Fitting a nanobody to a thermonuclease family protein

This site on a thermonuclease family protein from Alphaproteobacteria mixes nonpolar side chains with charges and exposed backbone. A binder must cover the oily parts while replacing the hydrogen bonds that polar groups make with water. Every structure and outcome here is a computed prediction, and no binding was measured.

Target: MTCIVDGDTFWLDGQKVRVADINTPEISRPRCALEKAKGDKATARMMQLLNQGPFELARNGRDEDRHGRKLRIVMRGGQSLGDTLIQEGLAEPWIGRRKNWC

Starting nanobody: QVQLVESGGGLVQAGGSLRLSCAASGFAFSSRNMWWYRQAPGKEREWVAAISNDGGSTWYADSVKGRFTISRDNAKNTVYLQMNSLKPEDTAVYYCNVLAEIAPNEFKRYWGQGTQVTVSA

In silico complex, binder last:
């Protein structure tokens, strides 16, 4: 069972997965209206991508972050779904800190 | 070990052209999409262009569509960015980037050191 949280976080079979290779705008505590709007689009798009068919979870270094979320790259056909969001302007590569989307 | 080395940056007047190269090694280059990003002073790093593993598909940020062309030569493990009609706002450090498989079912994103492009008015 896959339940979306936001553009870079979802639940899969009772485990919370953080999409490790990207950052998307926040929808829960956005810094501005623009961040909320972009975050809603990223959330909807990631949900659509996850629902389009099977995907695989690949490791990106350590297994979990300090909050117990599984750190994974979501792959389909050898390509990252996170990269698709980047191409569409809905995500940025993770660089160790949260981007200012405003 | 994965290495990406950008070259071809420099100083150019607005309206001019530059061609960037990124020499890649240490991974299965022909199996991976390749990416160009840039970071202007005081700004966040932003995506510019991408090309599929076989070169059959290309993607561009709206700000560069029609002016920039990404290409690749899988025999030389090299990706290129042809930049035409350059504007002062294109001034940035340009980075190539790959999400490379470093072990079975384990991927890591790698960045080059970057090449400076400066466009004078």
């Amino acid at each position: 069972m896959t339940c979306i949280v936001d553009g870079d976080t979802f639940w899969l079979d009772g485990q919370k997965v953080r999409v490790a290779d990207i950052n998307t705008p926040e929808i829960s505590r956005p810094r501005c209206a623009l961040e909320k709007a972009k975050g809603d689009k990223a959330t909807a798009r990631m949900m659509q991508l996850l629902n389009q068919g099977p995907f695989e979870l690949a490791r990106n270094g350590r297994d979990e972050d300090r909050h117990g979320r599984k750190l994974r790259i979501v792959m389909r056909g050898g390509q990252s779904l996170g990269d698709t969001l980047i191409q569409e302007g809905l995500a940025e590569p993770w660089i160790g800190r949260r981007k200012n989307w405003c | 070990q994965v290495q990406l080395v950008e070259s071809g940056g420099g100083l150019v007047q607005a309206g001019g052209s530059l061609r960037l190269s990124c020499a890649a090694s240490g991974f299965a280059f022909s199996s991976r999409n390749m990416w160009w990003y840039r970071q202007a002073p005081g700004k966040e790093r932003e995506w510019v262009a991408a090309i599929s593993n076989d070169g059959g598909s290309t993607w561009y940020a709206d700000s560069v569509k029609g002016r920039f062309t990404i290409s690749r030569d899988n025999a030389k493990n090299t990706v290129y960015l042809q930049m035409n009609s350059l504007k002062p706002e294109d001034t940035a450090v340009y980075y190539c980037n790959v999400l490379a498989e470093i072990a079975p079912n384990e991927f890591k994103r790698y960045w080059g050191q970057g090449t400076q492009v400066t466009v004078s008015a």

Numbering runs sequentially along each chain, without an antibody scheme. The nanobody initially meets the target through its CDR loops and framework residues such as Y37 and W47. Each candidate mutates the best design so far, called the template, and is compared with it.

Problem: Binder L99, in CDR3, rests against target I73. What does L99I do?

Solution: The modelled interaction gets much weaker, with no reliable pose. Isoleucine branches nearer the backbone, which may fit poorly in these surroundings.

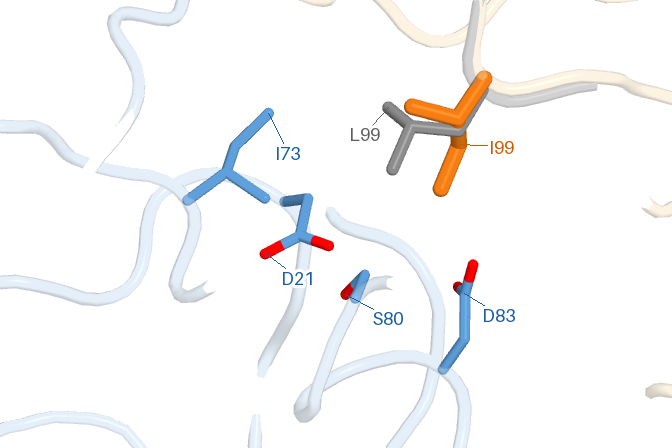
L99I near target D21 and I73, with the old side chain gray, the new one orange and target residues blue. Each close-up shows one of several predicted models, with close polar atoms joined by dashes; the description keeps to bonds found in a majority of the models.

Problem: CDR3 residue E106 lies against target R59 and forms a salt bridge with it. How does E106A fare?

Solution: The modelled interaction weakens, and the binder's placement becomes uncertain. Alanine probably lacks both the reach and the charge to engage the arginine.

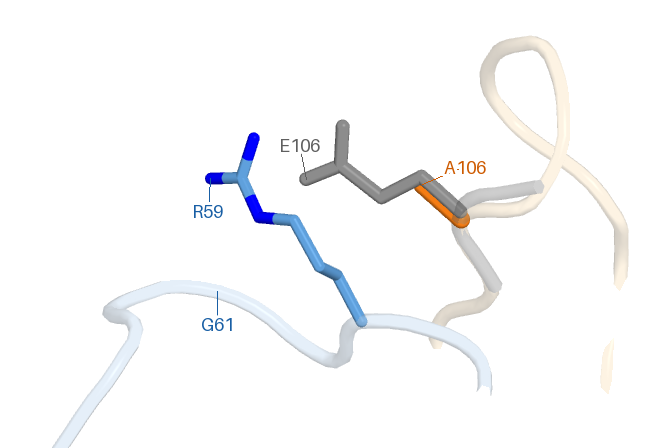
E106A beside target R59 and G61.

Problem: In CDR1, R32 hydrogen-bonds to the backbone of target G78. In CDR3, F107 covers target A58 and M75 while its backbone bonds to R59 and N60. What follows from R32Q with F107M?

Solution: The modelled interaction gets stronger, making this candidate the template. Q32 has no lasting contact, and binder N105 leaves target A58. M107 keeps the backbone bonds and lies against target I73 and M75. Flexible methionine may suit that nonpolar patch, though neither mutation is tested alone.

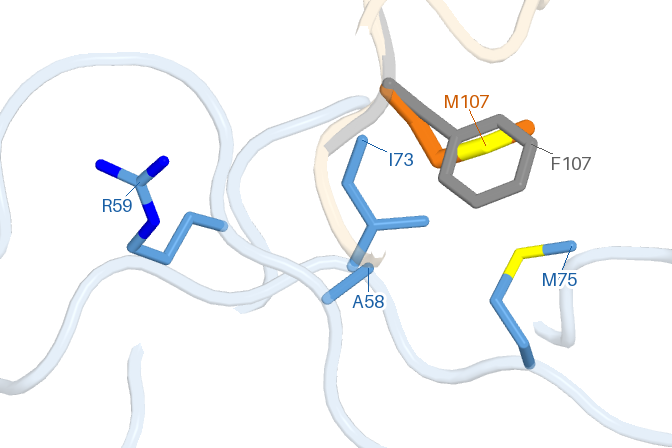
F107M among target A58, R59, I73 and M75.

Problem: S57, in CDR2, makes no stable contact with the target. What happens with S57E?

Solution: The modelled interaction becomes far weaker, without a dependable pose. The contacts do not explain why.

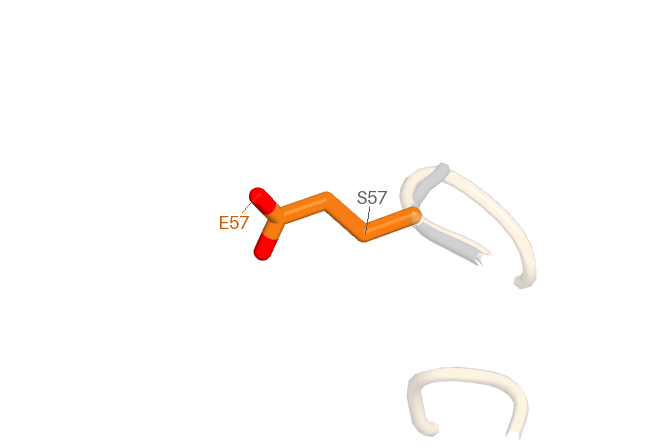
S57E, with no target residue close enough to draw.

Problem: Binder E106 lies along target R59, while R109, also in CDR3, forms salt bridges with target D21 and D83 and touches P93. What do E106W and R109A do together?

Solution: They greatly weaken the modelled interaction and leave the pose unresolved. Both remove charges that complement the target, a plausible cause, but their shares cannot be separated.

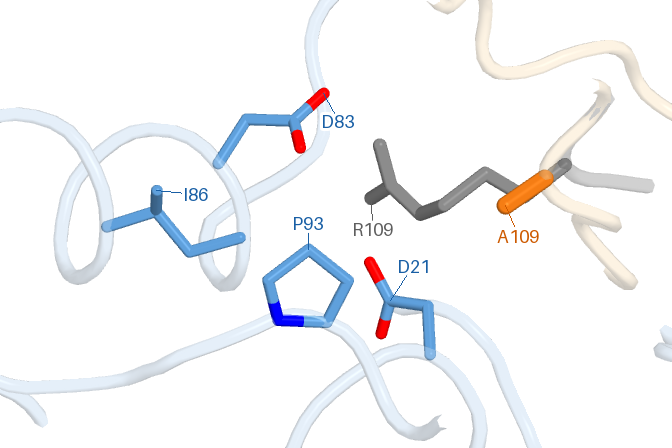
R109A near target D21, D83, I86 and P93.

Problem: CDR3 residue K108 only grazes target N60. What is the effect of K108Q?

Solution: The modelled interaction is much weaker, and no convincing pose emerges. So slight a contact hardly accounts for this.

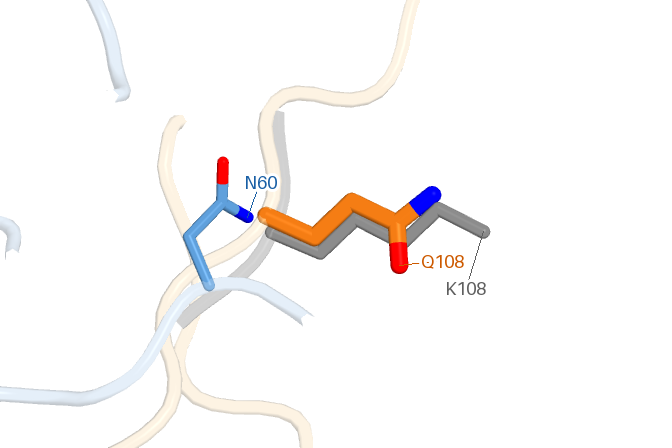
K108Q beside target N60.

Problem: Binder Q32 has no persistent target contact. How does Q32E compare?

Solution: A far weaker modelled interaction results, with uncertain placement. An acid may be unwelcome near the backbone carbonyl of target G78, but no lost contact explains the result.

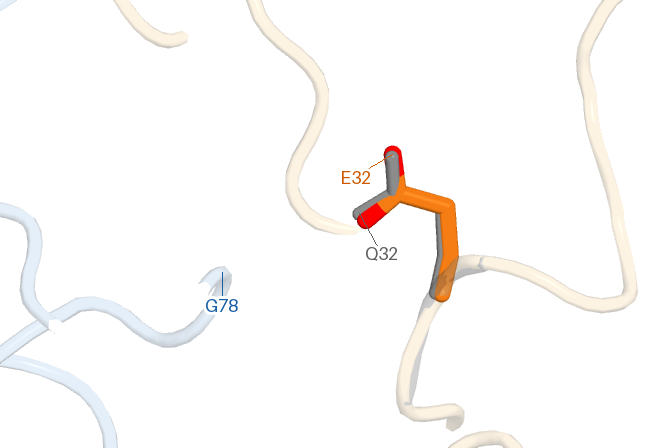
Q32E near target G78.

Problem: Binder M107 covers target I73 and M75 and makes backbone bonds to R59 and N60. What does M107P do?

Solution: The modelled interaction weakens sharply, leaving no trustworthy pose. Proline has no amide hydrogen and restricts the backbone, so it probably disrupts pairing with the target strand.

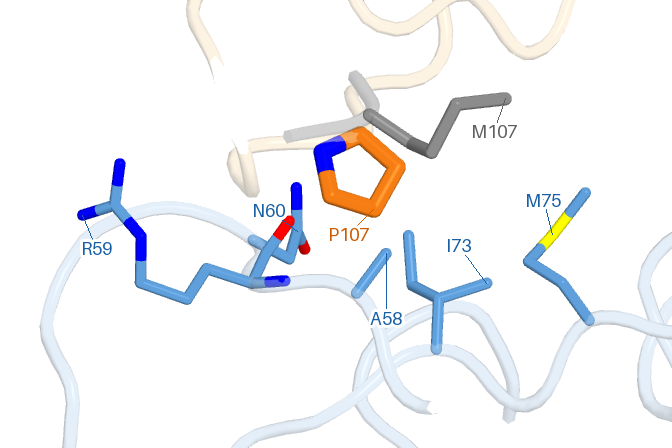
M107P by target R59, N60, I73 and M75.

Problem: In CDR3, N105 and M107 pair with the backbone of target R59, E106 rests on that residue, and M107 also contacts target N60, I73 and M75. What comes of N105D, E106P and M107A?

Solution: The modelled interaction gets much weaker, with no settled pose. Proline may distort the paired segment and alanine offers less nonpolar surface, but no single mutation can be blamed.

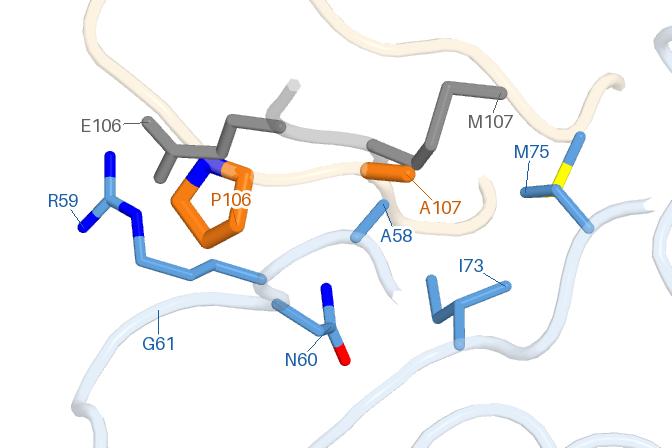
M107A and E106P near target R59, N60, I73 and M75.

Problem: Binder A50, in CDR2, brushes target Q87, K108 brushes target N60, and R109 pairs with target D21 and D83. How do A50L, K108R and R109N fare?

Solution: The modelled interaction is far weaker and the pose unreliable. Short, neutral asparagine cannot replace the salt bridges, although the other mutations may also contribute.

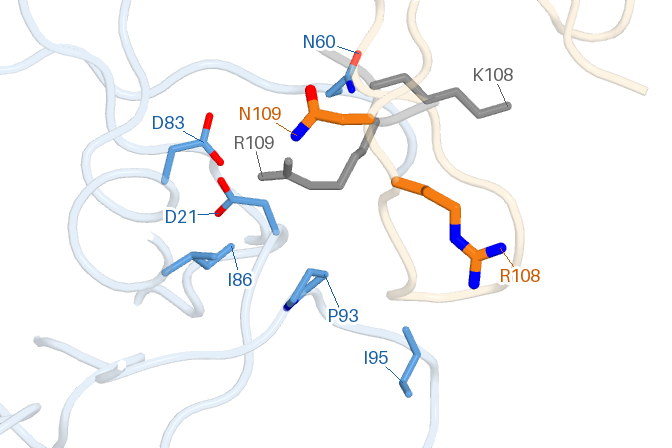
R109N and K108R near target D21, N60, D83 and P93.

Problem: Binder L99 touches target I73, and K108 skims target N60. What happens with L99F and K108N?

Solution: Together they make the modelled interaction much weaker, without a clear pose. The ring may crowd its site, or losing lysine may matter, as with K108Q.

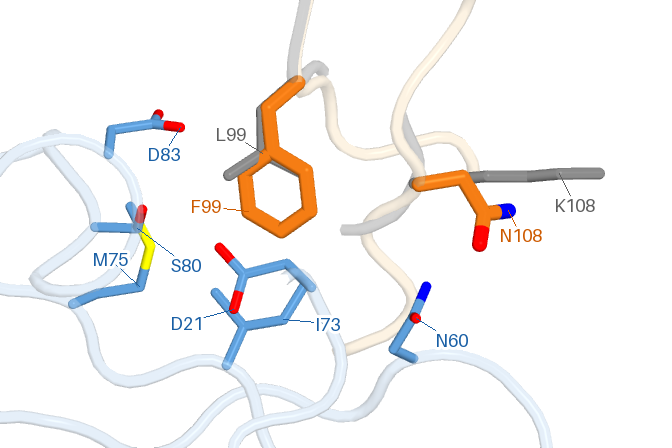
L99F and K108N near target D21, N60 and I73.

Problem: N33, in CDR1, hydrogen-bonds to target Q79. What does N33T do?

Solution: The modelled interaction weakens greatly, and placement is doubtful. Threonine is polar too, but its hydroxyl may not reach where the amide does.

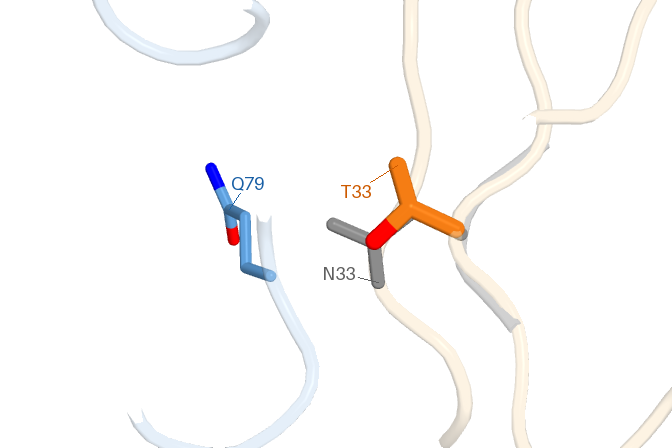
N33T beside target Q79.

Problem: W35, in CDR1, presses against target D83 and Q87. What is the effect of W35A?

Solution: The modelled interaction gets much stronger, and this candidate becomes the template. A35 makes no lasting contact, but binder Y37 now meets target I86, and M107 reaches target A58. Removing a bulky ring from beside polar helix residues may let the neighbouring surfaces settle together.

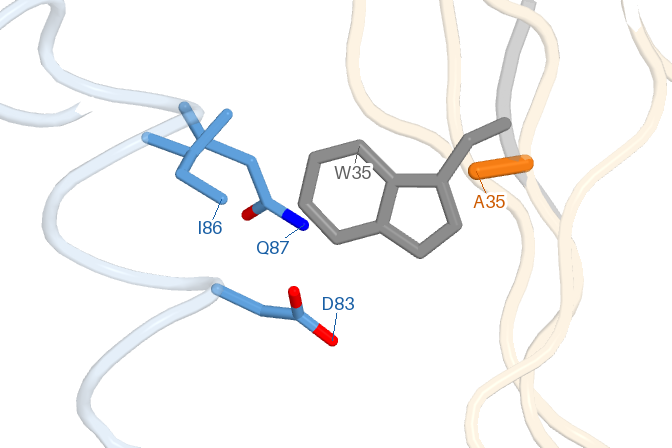
W35A facing target D83, I86 and Q87.

Problem: Binder N105 pairs backbone to backbone with target R59. What does N105D do alone?

Solution: The modelled interaction becomes far weaker, with no reliable pose. Aspartate retains the same backbone groups, so that contact offers no explanation.

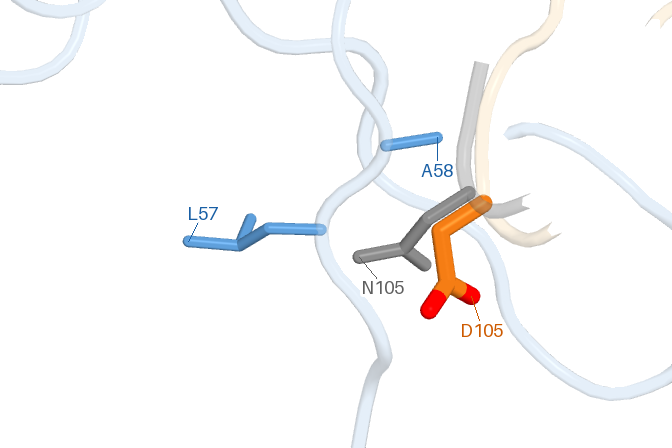
N105D near target L57 and A58.

Problem: Within CDR3, L99 touches target I73, E101 has no regular contact, and N105 bonds to the backbone of target R59. What follows from L99I, E101K and N105D together?

Solution: The modelled interaction strengthens, and all three mutations enter the template. I99 touches target D21 and I73, D105 keeps the backbone bond, and K101 makes no stable contact. Binder N33 now nestles against target G78 and Q79, adding a backbone bond to G78, while binder E44 loses a salt bridge to target R97. L99I and N105D each weakened an earlier template, so context evidently matters. K101 might offset the new negative charge in the loop, but this is untested.

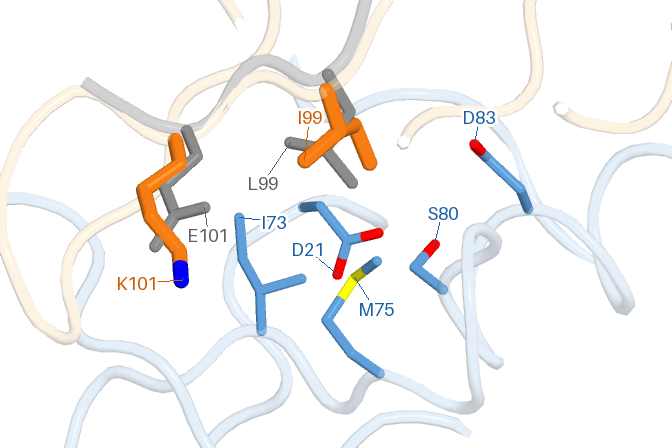
L99I and E101K, with target D21, I73 and M75.

Problem: Binder Q32 grazes target M75 and G78, I99 touches target D21 and I73, and M107 covers target A58 and M75. How do Q32R, I99L and M107W fare?

Solution: The modelled interaction gets weaker. R32 bonds to the backbone of target G78 and W107 keeps methionine's contacts, but L99 loses target D21 and binder N33 loses its close fit against G78 and Q79. Those losses may outweigh the regained bond, though their individual causes are unknown.

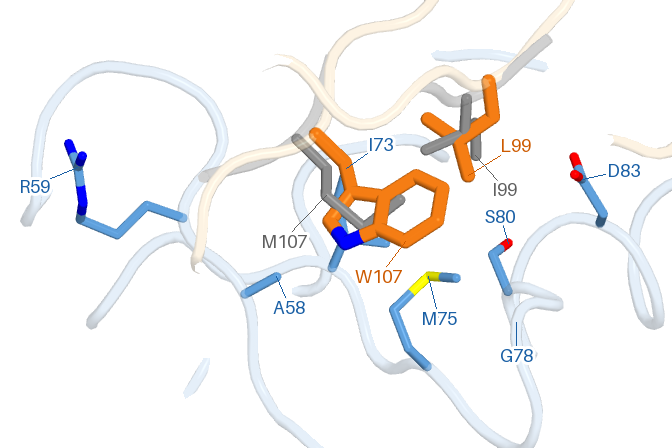
M107W and I99L near target A58, R59, I73 and M75.

Problem: N53, in CDR2, lightly touches target G78. What does N53E do?

Solution: The modelled interaction is about the same, and the template keeps N53. E53 touches G78 just as lightly, suggesting a tolerant position at the rim.

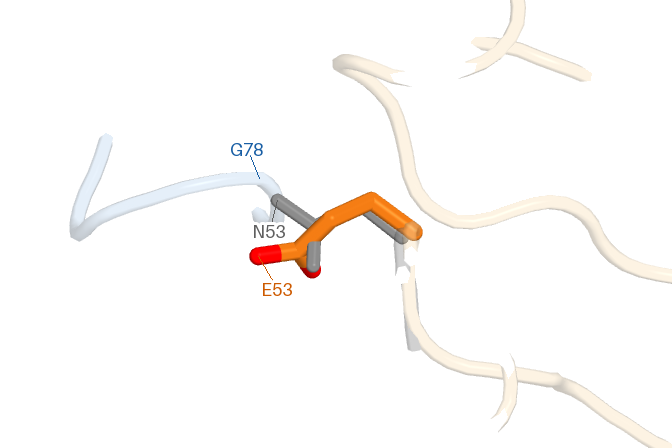
N53E beside target G78.

Problem: Binder I99 rests on target D21 and I73, while R109 bonds to the backbone of D21, pairs with the D21 and D83 carboxylates and touches P93. What comes of I99N with R109H?

Solution: The modelled interaction gets far weaker, with no credible pose. Asparagine puts a polar group beside I73, and histidine is shorter than arginine and mostly neutral, so either could be responsible.

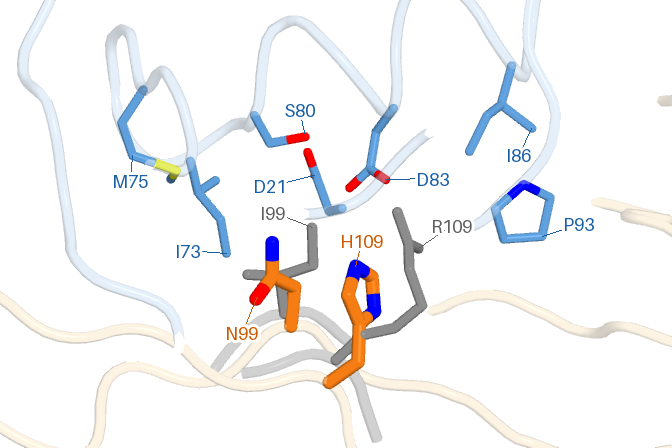
R109H and I99N near target D21, I73, D83 and P93.

The best design overall carries R32Q, W35A, L99I, E101K, N105D and F107M. Its modelled interaction is much stronger than the starting nanobody's, and its interface is predicted with confidence.

Final nanobody: QVQLVESGGGLVQAGGSLRLSCAASGFAFSSQNMAWYRQAPGKEREWVAAISNDGGSTWYADSVKGRFTISRDNAKNTVYLQMNSLKPEDTAVYYCNVIAKIAPDEMKRYWGQGTQVTVSA

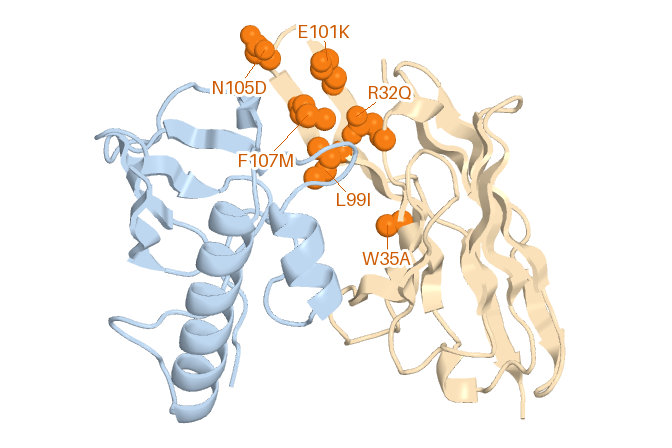
The final complex, with the target pale blue, the binder pale orange and the changed side chains as orange spheres.

Against this target, the predictions favor a CDR3 backbone at positions 105 and 107 that pairs with target R59, with glutamate at 106 to meet its charge. They favor methionine at 107 over target A58 and M75, and a branched aliphatic residue at 99 against target I73, the preferred isomer depending on context. Arginine at 109 suits target D21 and D83, although it is only ever replaced alongside other mutations. Asparagine at 33 fits target G78 and Q79, and a small residue at 35 accompanies aromatic Y37, W47 and W111 covering target I86, Q87 and P93.

The predictions disfavor proline in the paired segment, tryptophan at 35, glutamate at 32 or 57, and N105D without its accompanying mutations. They also favor keeping K108, a reminder that a residue with little target contact may still matter.